# Mutating an antibody Fv against the chaperone NapD

An alanine on a helix of the bacterial chaperone NapD lies at the heart of this site, cupped by the VH loops of the starting antibody. A largely nonpolar patch flanks it on one side, and a strand on the other. All structures and binding effects here are computed estimates that still need testing at the bench.

Target sequence: MDISGLIIDTQEGAMDRVAAAVAALDGVEILRTVEPSRLLALVEADGIDPSMQLTEQIWAIPGVAAINLTCHYHDVEGDDDRRAGGAASLVDRIAPGRR

Starting design: VH: QVQLVQSGAEVKKPGSSVKVSCKASGGSIIYEVIGWVRQAPGQGLEWVGSVIPFFDIANYARKFQGRVTITADKSSNIAYMELTSLRFEDTAVYYCARVQVTTDSGGRYHKTAAMDVWGQGTTVTVSS VL: QSALTQPPSASGSPGQSVTISCTGTYNDVRLLKYVSWYQQHAGKVPKLMIFEVSKRPSGVPDRFSGSKSGNTASLTVSGLQAEDEADYYCSSLGKTRSDQVFGGGTKLTVL

Predicted complex (target, then binder):
């Protein structure tokens, strides 16, 4: 399983639409918005190819201006479901002190 | 505000196919998650699958893999569910519904399991 | 067989409280994270009553409440009324994020 943190910059006025569209994708969650037009997304996928596909799909949304990978985590233990905070642990690395 | 209106009842023979439509009004479904749920007579609700029209991404419950195709026409604001190789056990009411994407005050967006807008249902009867 | 188990029936007299359970058949912290409850009167479409375990959509009376403890979610209907007689379904995400699962449903009878 692969977990990635993305920063998505949007065109002005498109942030909420882009956020909702991104969150509709399986394995993607918007963790917070940064006004006026920046999103912090968490992407969880079964491998690098599905993760890259999700990123390409995000690029296709009208109003996306840039996507930057902030971190990438590959769970080598194979039992990440018991650590319900696998995504929360990644968030601590991407955005320490997140509220 | 969004309303979902489904196509009318159908009577089909075993081995044939059915295609149910789900038209949205009062808002666009292009970025929504449209789910399909069925209910056989006297039975409970059963998940069939979903589509996200903009991305043309469909997902199917394992039970229906290979027999179901869920699509959408973005320009007409219509989602479709097609079920092939019909059996008597496929007799059911088929519903489309919008799967909720919710936000909170912190700007978090996530997809929930909840379906907050439902179509009226389409009765499909498979009989010889 | 569903990943969510509900009792097939429940009953109560007007004014009483009734609790309907929804228990996961396996332990997964995600199975009951986003539990929803639907009310369905005979011949009608399902209506969302509770989402995200305990939240009520606008227009749903506050006598409907949801909770979760351990591997069991609960719907409580207080101040039971005749119009509450219906089938009630829980739902949540399945093992994969693209799947949804429903409980088998509970027929609530108002005596």
């Amino acid at each position: 399983m692969d977990i990635s943190g993305l920063i998505i910059d949007t065109q002005e006025g498109a942030m909420d639409r882009v956020a909702a569209a991104v969150a509709a994708l399986d394995g993607v969650e918007i963790l917070r918005t940064v006004e006026p037009s920046r999103l912090l997304a968490l992407v969880e996928a079964d491998g690098i190819d599905p993760s890259m596909q999700l990123t390409e799909q995000i690029w296709a949304i009208p109003g996306v201006a840039a996507i930057n990978l902030t971190c990438h985590y590959h769970d080598v233990e194979g039992d990440d479901d018991r650590r319900a905070g696998g995504a929360a642990s990644l968030v601590d690395r991407i955005a320490p002190g997140r509220r | 505000q969004v309303q979902l209106v489904q196509s009318g009842a159908e009577v089909k023979k075993p081995g044939s196919s059915v295609k149910v439509s789900c038209k949205a009004s009062g808002g666009s479904i292009i970025y929504e998650v449209i789910g399909w749920v069925r209910q056989a007579p006297g039975q409970g609700l059963e998940w069939v699958g979903s589509v996200i029209p903009f991305f043309d991404i469909a997902n199917y419950a394992r039970k229906f893999q290979g027999r179901v195709t869920i699509t959408a026409d973005k320009s007409s604001n219509i989602a479709y569910m097609e079920l092939t190789s019909l059996r008597f056990e496929d007799t059911a009411v088929y519903y489309c519904a919008r799967v909720q994407v919710t936000t909170d005050s912190g700007g978090r967006y996530h997809k929930t399991a909840a379906m907050d807008v439902w179509g009226q249902g389409t009765t499909v009867t498979v009989s010889s | 067989q569903s990943a969510l188990t509900q009792p097939p029936s429940a009953s109560g007299s007007p004014g009483q409280s009734v609790t309907i359970s929804c228990t996961g058949t396996y332990n997964d912290v995600r199975l009951l994270k986003y539990v929803s409850w639907y009310q369905q009167h005979a011949g009608k479409v399902p209506k969302l009553m509770i989402f995200e375990v305990s939240k009520r959509p606008s227009g749903v009376p506050d006598r409907f409440s949801g909770s979760k403890s351990g591997n069991t979610a609960s719907l409580t209907v207080s101040g039971l009324q005749a119009e509450d007689e219906a089938d009630y379904y829980c739902s949540s995400l399945g093992k994969t994020r693209s799947d949804q699962v429903f409980g088998g449903g509970t027929k609530l009878t108002v005596l």

Antibody residues are marked VH or VL, and numbering is sequential along each chain. Each trial mutates the reference, meaning the best design so far, and is compared with it.

## Trial 1: VH Phe54→Tyr + VH Phe55→Ile + VH Lys111→Thr + VL Arg30→Lys

VH Phe54 touches NapD Ala60, Ile61 and Pro62, and VH Phe55 touches NapD Leu25, Gln57 and Ile61. VH Lys111 hydrogen-bonds to the backbone of NapD Ala24, while VL Arg30 has no lasting partner. If these mutations are engineered in, NapD is predicted to find the antibody a far looser partner. No reliable complex emerges, and no single mutation can be blamed.

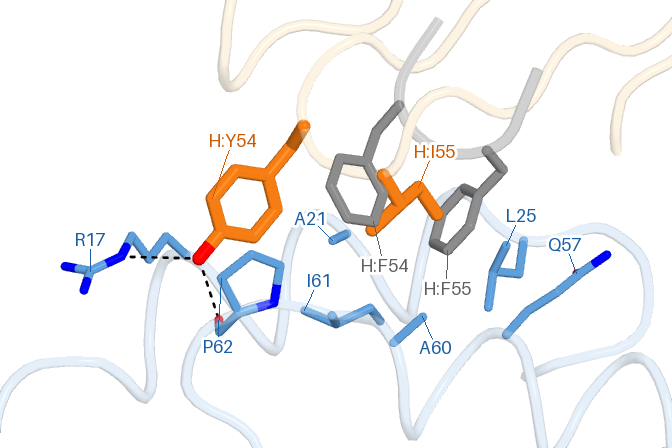
VH Phe54→Tyr + VH Phe55→Ile near NapD Leu25, Ile61 and Pro62, with old side chains gray, new ones orange and target residues blue. Each close-up shows one of several predicted models, with close polar atoms joined by dashes; some don't hold up in repeat predictions, and the text doesn't count them.

## Trial 2: VH Phe54→Leu + VH Phe55→Leu + VH Arg108→Gly + VH Lys111→Arg

The same phenylalanines and lysine change, along with VH Arg108, which forms a salt bridge with NapD Glu29 and touches Leu31. The predicted effect on binding is strongly positive, and this design becomes the reference.

VH Leu54 meets NapD Ile61 and Pro62, and VH Leu55 meets NapD Leu25, Ala60 and Ile61. VH Arg111 keeps the bond to NapD Ala24. The salt bridge goes, but VH Gly107 gains a main-chain hydrogen bond with NapD Thr33, while VH Ile52 and Ile57 reach NapD Leu25 and Gln57, respectively. Leucines may fit the patch more snugly, and glycine may let CDR-H3 settle against the strand, though this trial cannot separate their effects.

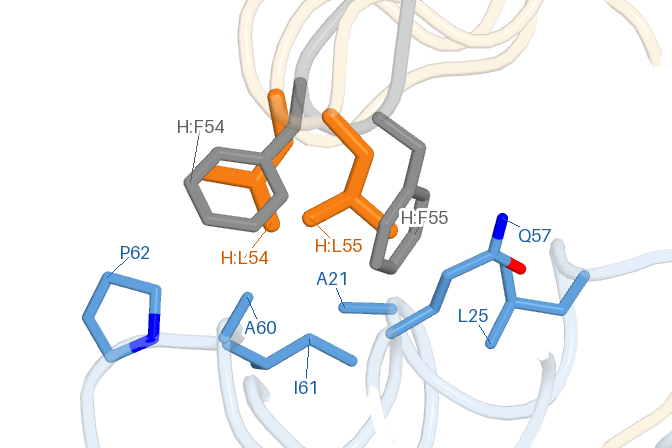
VH Phe54→Leu + VH Phe55→Leu beside NapD Leu25, Ala60, Ile61 and Pro62.

## Trial 3: VH Leu54→Phe

Phenylalanine returns where VH Leu54 rests against NapD Ile61 and Pro62. Computationally, this variant binds very unfavorably compared with the reference. The ring contacts NapD Ala21 and Ile61, and VH Leu55 loses NapD Ala60 and Ile61. The larger side chain probably displaces its neighbor, a cost that new contacts from VL Arg97 do not offset.

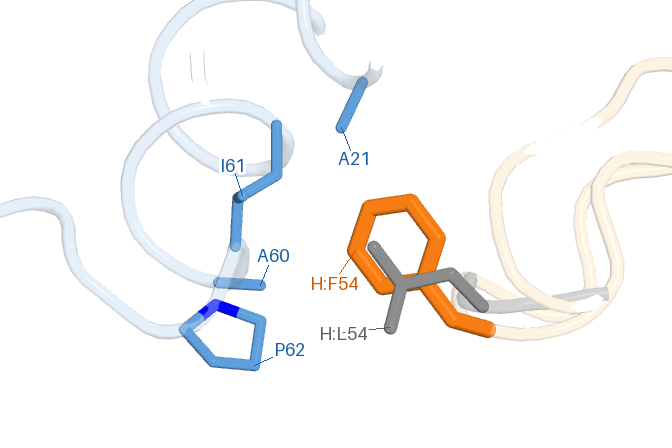
VH Leu54→Phe among NapD Ala21, Ala60, Ile61 and Pro62.

## Trial 4: VH Leu55→Phe

VH Leu55, which touches NapD Leu25, Ala60 and Ile61, reverts to phenylalanine. In summary, this is a predicted setback. The ring reaches NapD Ala21, Leu25, Gln57 and Ile61, but VH Ile52, Leu54 and Ile57 all give up contacts. Leucine seems to leave more room for the rest of CDR-H2.

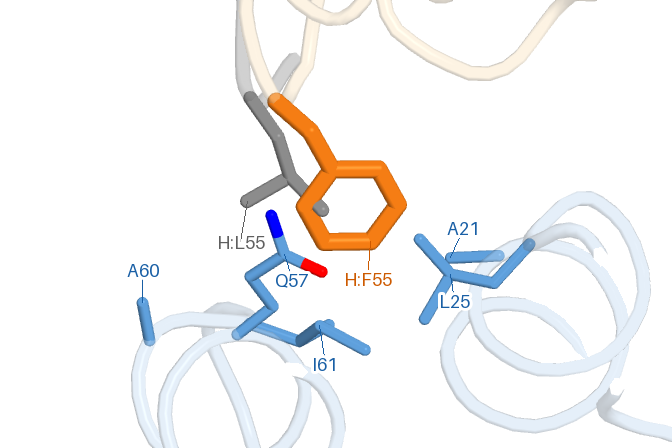
VH Leu55→Phe with NapD Ala21, Leu25, Gln57 and Ile61.

## Trial 5: VH Tyr109→Leu

VH Tyr109 hydrogen-bonds to NapD Asp16, lies against Ala19, Ala20, Ile30 and Thr33, and pairs its backbone with that of Ile30. Leucine here is expected to weaken binding severely. The model cannot place the antibody with confidence. Leucine is nonpolar but lacks the flat ring and hydroxyl that probably anchor the loop.

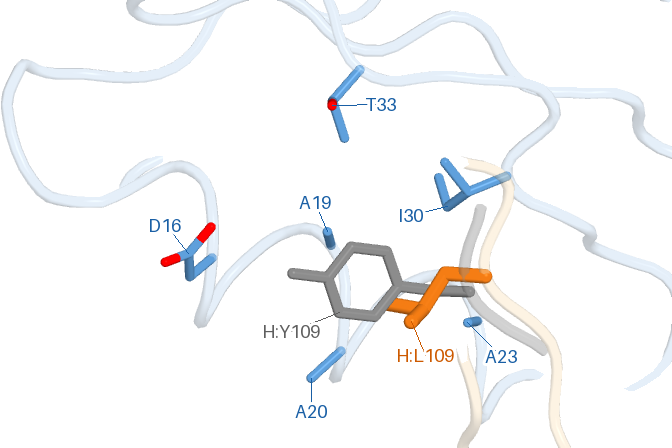
VH Tyr109→Leu near NapD Asp16, Ala19, Ala20 and Ile30.

## Trial 6: VH Val101→Gly

VH Val101 covers NapD Ala20 and Ala24. With glycine in its place, NapD is predicted to find the antibody a much looser partner. The binding geometry becomes uncertain. Alanines protrude little from a helix, so removing the valine side chain likely leaves a gap.

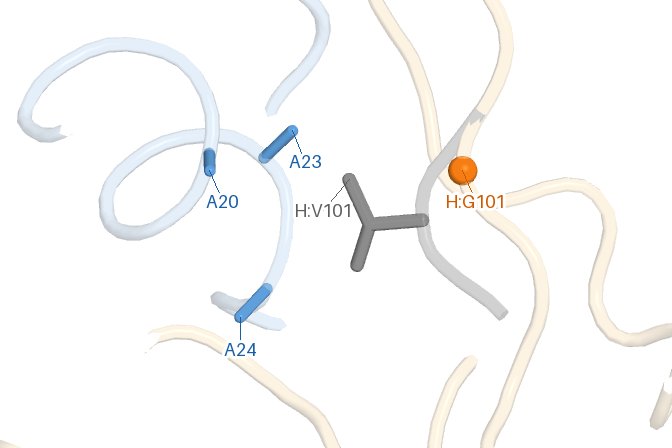
VH Val101→Gly opposite NapD Ala20, Ala23 and Ala24.

## Trial 7: VH Tyr109→Asn

Asparagine replaces the tyrosine that spans NapD Asp16 and Ile30. The computed effect on binding is strongly negative, and no dependable structure results. An amide can form hydrogen bonds, but this one probably lacks the reach and nonpolar surface to bridge helix and strand.

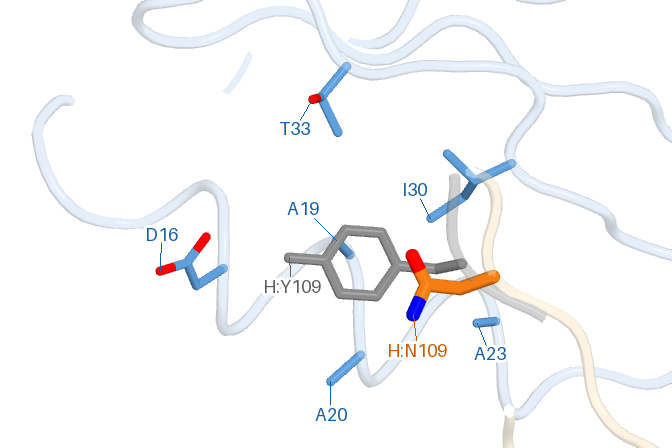
VH Tyr109→Asn with NapD Asp16, Ala20, Ile30 and Thr33.

## Trial 8: VH Tyr31→Ile

VH Tyr31 leans against NapD Arg17. In the computation, the isoleucine variant binds far less favorably than the reference. Its placement on NapD is unresolved. An aromatic face may suit the long arginine side chain better than a short, branched one does.

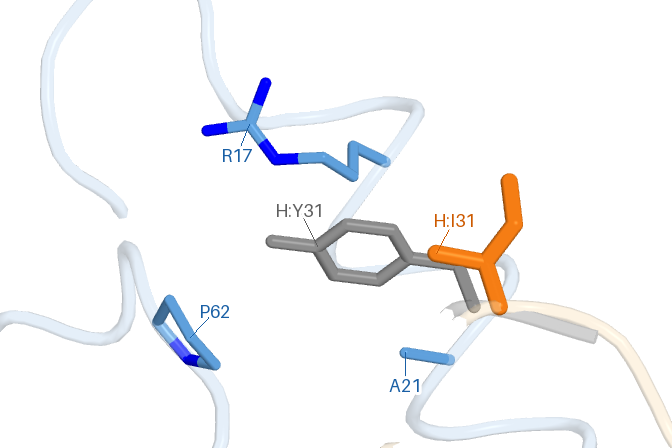
VH Tyr31→Ile near NapD Arg17, Ala21 and Pro62.

## Trial 9: VH Tyr31→Phe + VH Leu54→Arg + VH Gly107→Ile + VH Tyr109→Leu

In order, the old residues contact NapD Arg17, the Ile61 and Pro62 patch, the Thr33 backbone, and the surface between Asp16 and Ile30. The prediction, in summary, is a major setback, with no trustworthy complex to inspect. VH Tyr109→Leu is damaging alone and could suffice to explain it, so little can be said of the other mutations.

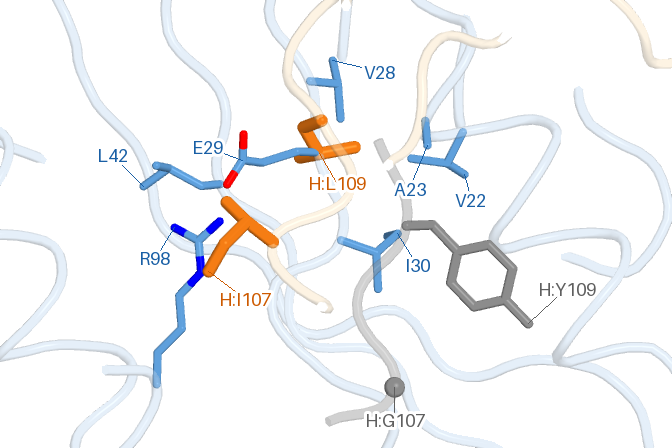
VH Tyr109→Leu + VH Gly107→Ile, with the variant laid onto the earlier design's pose, near NapD Ala23, Glu29, Ile30 and Arg98.

## Trial 10: VH Leu54→Tyr

VH Leu54 contacts NapD Ile61 and Pro62. Tyrosine here is expected to weaken binding. It keeps only Pro62, although VH Tyr31 picks up NapD Ala21 and Pro62. As with phenylalanine, a ring appears to fit this spot less well than leucine.

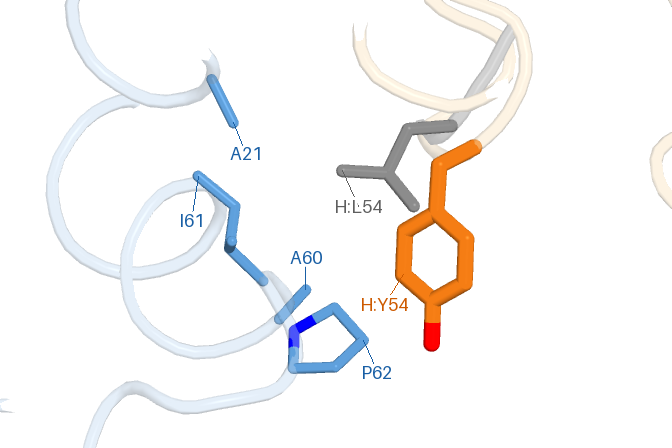
VH Leu54→Tyr beside NapD Ala21, Ile61 and Pro62.

## Trial 11: VH Gly108→Lys

VH Gly108 only grazes NapD Ile30, Leu31 and Arg32. If lysine is built in, NapD is predicted to find the antibody a far looser partner. No convincing arrangement is found. The glycine may matter for the backbone shape and close approach it permits, despite its faint contacts.

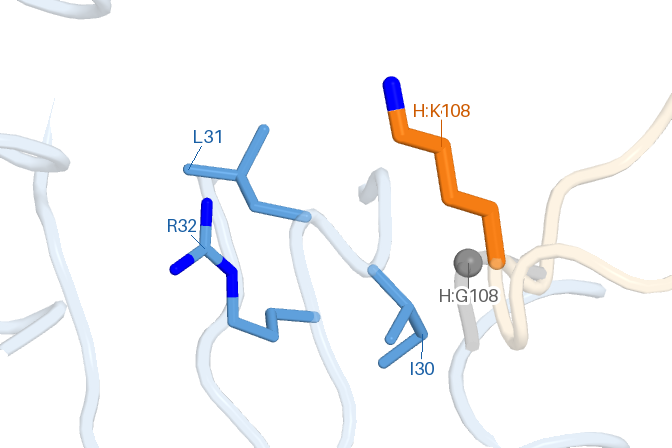
VH Gly108→Lys alongside NapD Ile30, Leu31 and Arg32.

## Trial 12: VH Gly107→Ser + VH Gly108→Leu + VH Tyr109→Phe + VL Arg97→Ser

The VH residues follow the NapD strand from Ile30 to Thr33, with the tyrosine also bonding to NapD Asp16. VL Arg97 brushes NapD Asp26 and Gly27. The modelled effect on binding is strongly negative, and the contacts cannot be read reliably. Losing the flexible glycines or the tyrosine hydroxyl could be responsible, but neither change is isolated here.

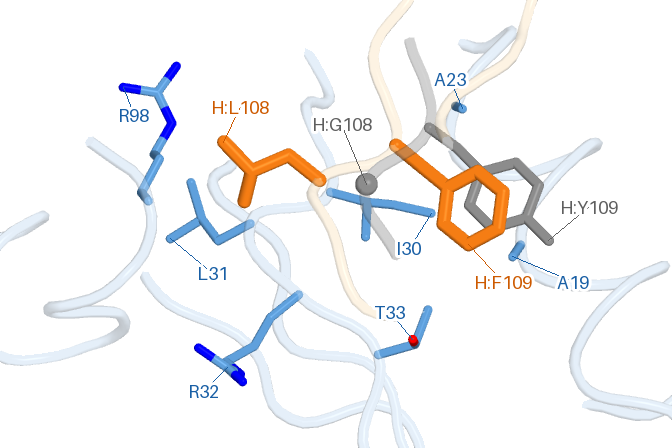
VH Tyr109→Phe + VH Gly108→Leu near NapD Ala19, Ile30, Leu31 and Thr33.

## Trial 13: VH Gly108→Phe

A ring replaces the glycine that skims NapD Ile30 to Arg32. Computationally, this variant binds much less favorably than the reference and has no well-defined position. Since charged and aromatic replacements fare alike, bulk or lost flexibility is a likelier cause than charge.

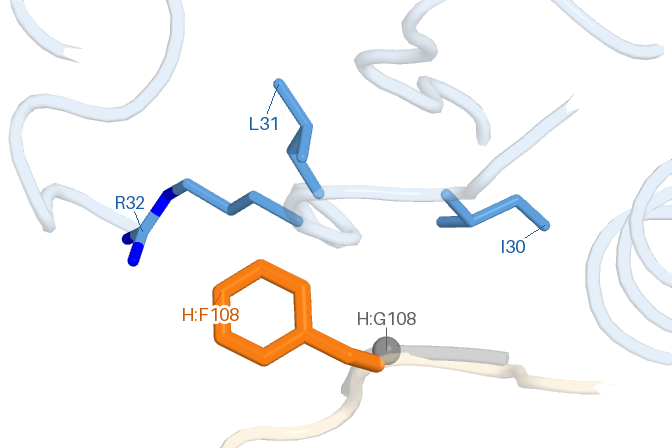
VH Gly108→Phe next to NapD Ile30, Leu31 and Arg32.

## Trial 14: VL Ser98→Gly

VL Ser98 touches NapD Asp26 and hydrogen-bonds to it through its own backbone. In summary, glycine is a predicted improvement, and this design becomes the reference.

The backbone bond survives. VH Arg111 gains contact with NapD Asp26 and a main-chain bond with Ala23, which VH Val101 now also touches, while VH Leu55 loses NapD Leu25. Removing the serine side chain may let CDR-H3 sit closer to the helix.

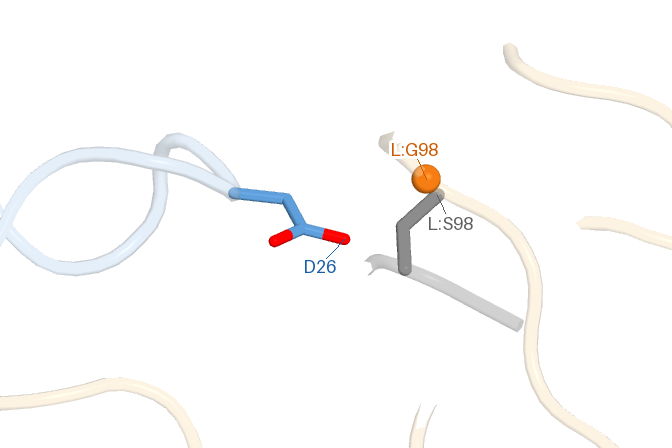
VL Ser98→Gly beside NapD Asp26.

## Trial 15: VH Gly108→Arg + VH His110→Thr + VL Arg97→Ile + VL Gly98→Ser

VH Gly108 lightly contacts the strand and Arg98 of NapD, and VH His110 meets NapD Glu29. VL Arg97 lies against NapD Asp26 and Leu54, and VL Gly98 bonds to that aspartate. Together the mutations are expected to weaken binding greatly. No credible complex is obtained. The set undoes the previous gain and replaces a sensitive VH glycine, but each mutation's share is unknown.

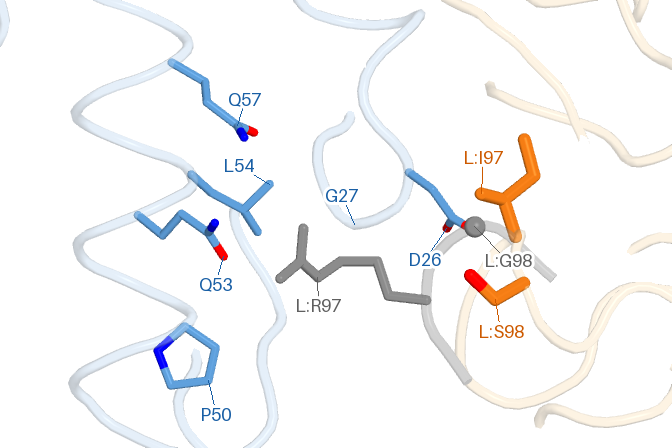
VL Arg97→Ile + VL Gly98→Ser, with the variant laid onto the earlier design's pose, near NapD Asp26, Gly27 and Leu54.

## Trial 16: VH Gly107→Glu

VH Gly107 pairs its backbone with that of NapD Thr33. With glutamate here, NapD is predicted to find the antibody a much looser partner. The pairing disappears, leaving slight contact with NapD Ile30. Also lost are the VH Tyr109 bond to NapD Asp16, the VL Lys33 salt bridge to NapD Glu29 and the VH Leu54 contact with NapD Ile61. The added side chain probably pries the loop off the strand and shifts the whole Fv.

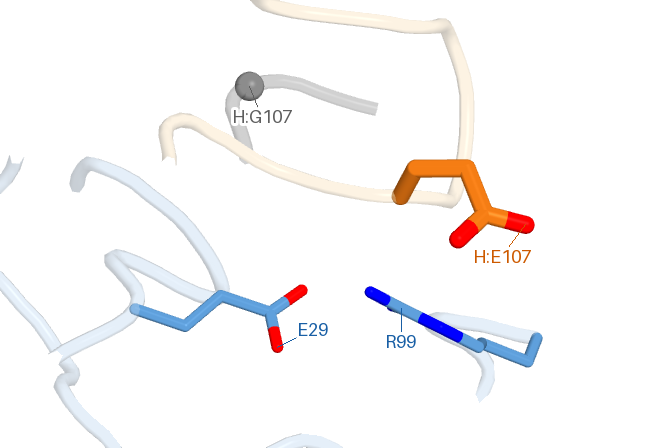
VH Gly107→Glu, with the old binder laid onto the new pose, near NapD Glu29 and Arg99.

## Trial 17: VH Ile57→Ser

VH Ile57 rests against NapD Gln57. The predicted effect of serine on binding is about neutral, so the reference keeps isoleucine. Serine hydrogen-bonds to the same glutamine, and VH Leu55 trades NapD Ile61 for Leu25. Glutamine offers both methylene groups and an amide, which may explain why either partner serves.

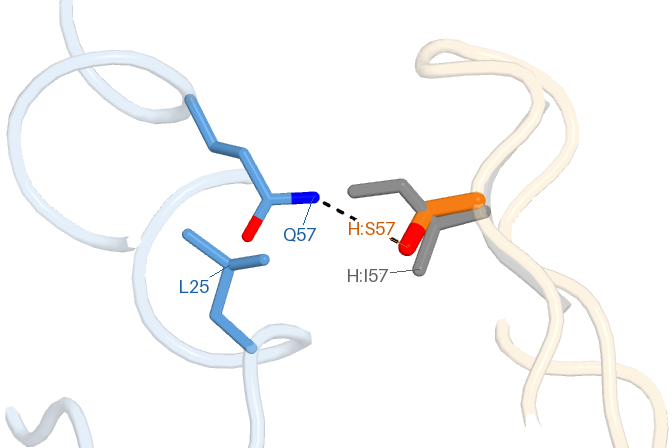
VH Ile57→Ser with NapD Leu25 and Gln57.

## Trial 18: VH Asp104→Trp

VH Asp104 forms a salt bridge with NapD Arg98. Computationally, the tryptophan variant binds very unfavorably compared with the reference. The indole touches NapD Glu29 and Arg98 but cannot replace the charge pair. VH Gly107 and Tyr109 lose their bonds to NapD Thr33 and Asp16, and VH Leu54 loses NapD Ile61, suggesting that the bulky ring unseats the loop.

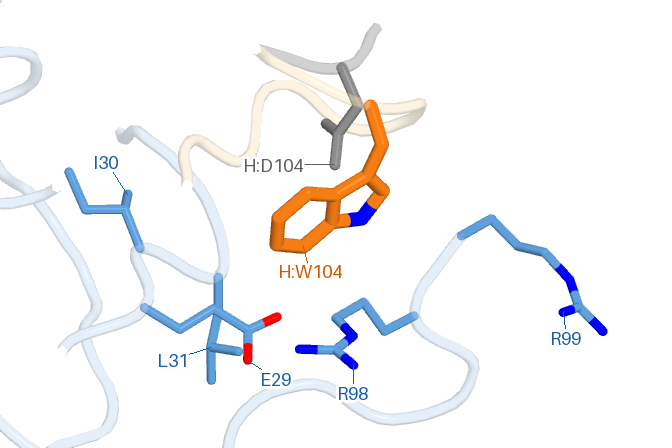
VH Asp104→Trp among NapD Glu29, Leu31, Arg98 and Arg99.

## The final design

The best design is that of trial 14, predicted to bind far better than the start. It carries VH Phe54→Leu + VH Phe55→Leu + VH Arg108→Gly + VH Lys111→Arg + VL Ser98→Gly.

Final sequence: VH: QVQLVQSGAEVKKPGSSVKVSCKASGGSIIYEVIGWVRQAPGQGLEWVGSVIPLLDIANYARKFQGRVTITADKSSNIAYMELTSLRFEDTAVYYCARVQVTTDSGGGYHRTAAMDVWGQGTTVTVSS VL: QSALTQPPSASGSPGQSVTISCTGTYNDVRLLKYVSWYQQHAGKVPKLMIFEVSKRPSGVPDRFSGSKSGNTASLTVSGLQAEDEADYYCSSLGKTRGDQVFGGGTKLTVL

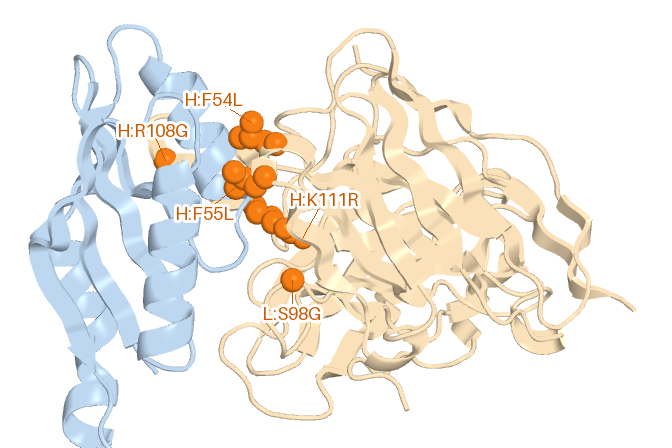
The final complex, with NapD pale blue, the antibody pale orange and side chains that differ from the start as orange spheres.

## What NapD wants from a binder

On the alanine-rich helix, the predictions favor nonpolar cover from VH Val101 and a tyrosine at VH 31 against NapD Arg17. They also favor tyrosine at VH 109, whose ring lies between helix and strand while its hydroxyl reaches NapD Asp16. Around NapD Ile61, leucines at VH 54 and 55 are preferred to the aromatic residues tried, while VH 57 accepts isoleucine or serine.

Along the strand, the predictions favor glycines at VH 107 and 108, apparently to allow backbone pairing. Arginine fits at VH 108 in the starting design, but the better designs do without its salt bridge. Glycine is also preferred at VL 98, beside NapD Asp26.

The final model pairs opposite charges as well: VH Asp104 with NapD Arg98, VL Arg30 with NapD Asp26, and VL Lys33 with NapD Glu29. VH Arg111 holds the NapD backbone at Ala23 and Ala24. Of these antibody residues, only VH Asp104 is tested alone.

The changes to avoid, by these predictions, are rings at VH 54 and 55, large side chains at VH 104, 107 and 108, and smaller replacements for VH Tyr31, Val101 and Tyr109.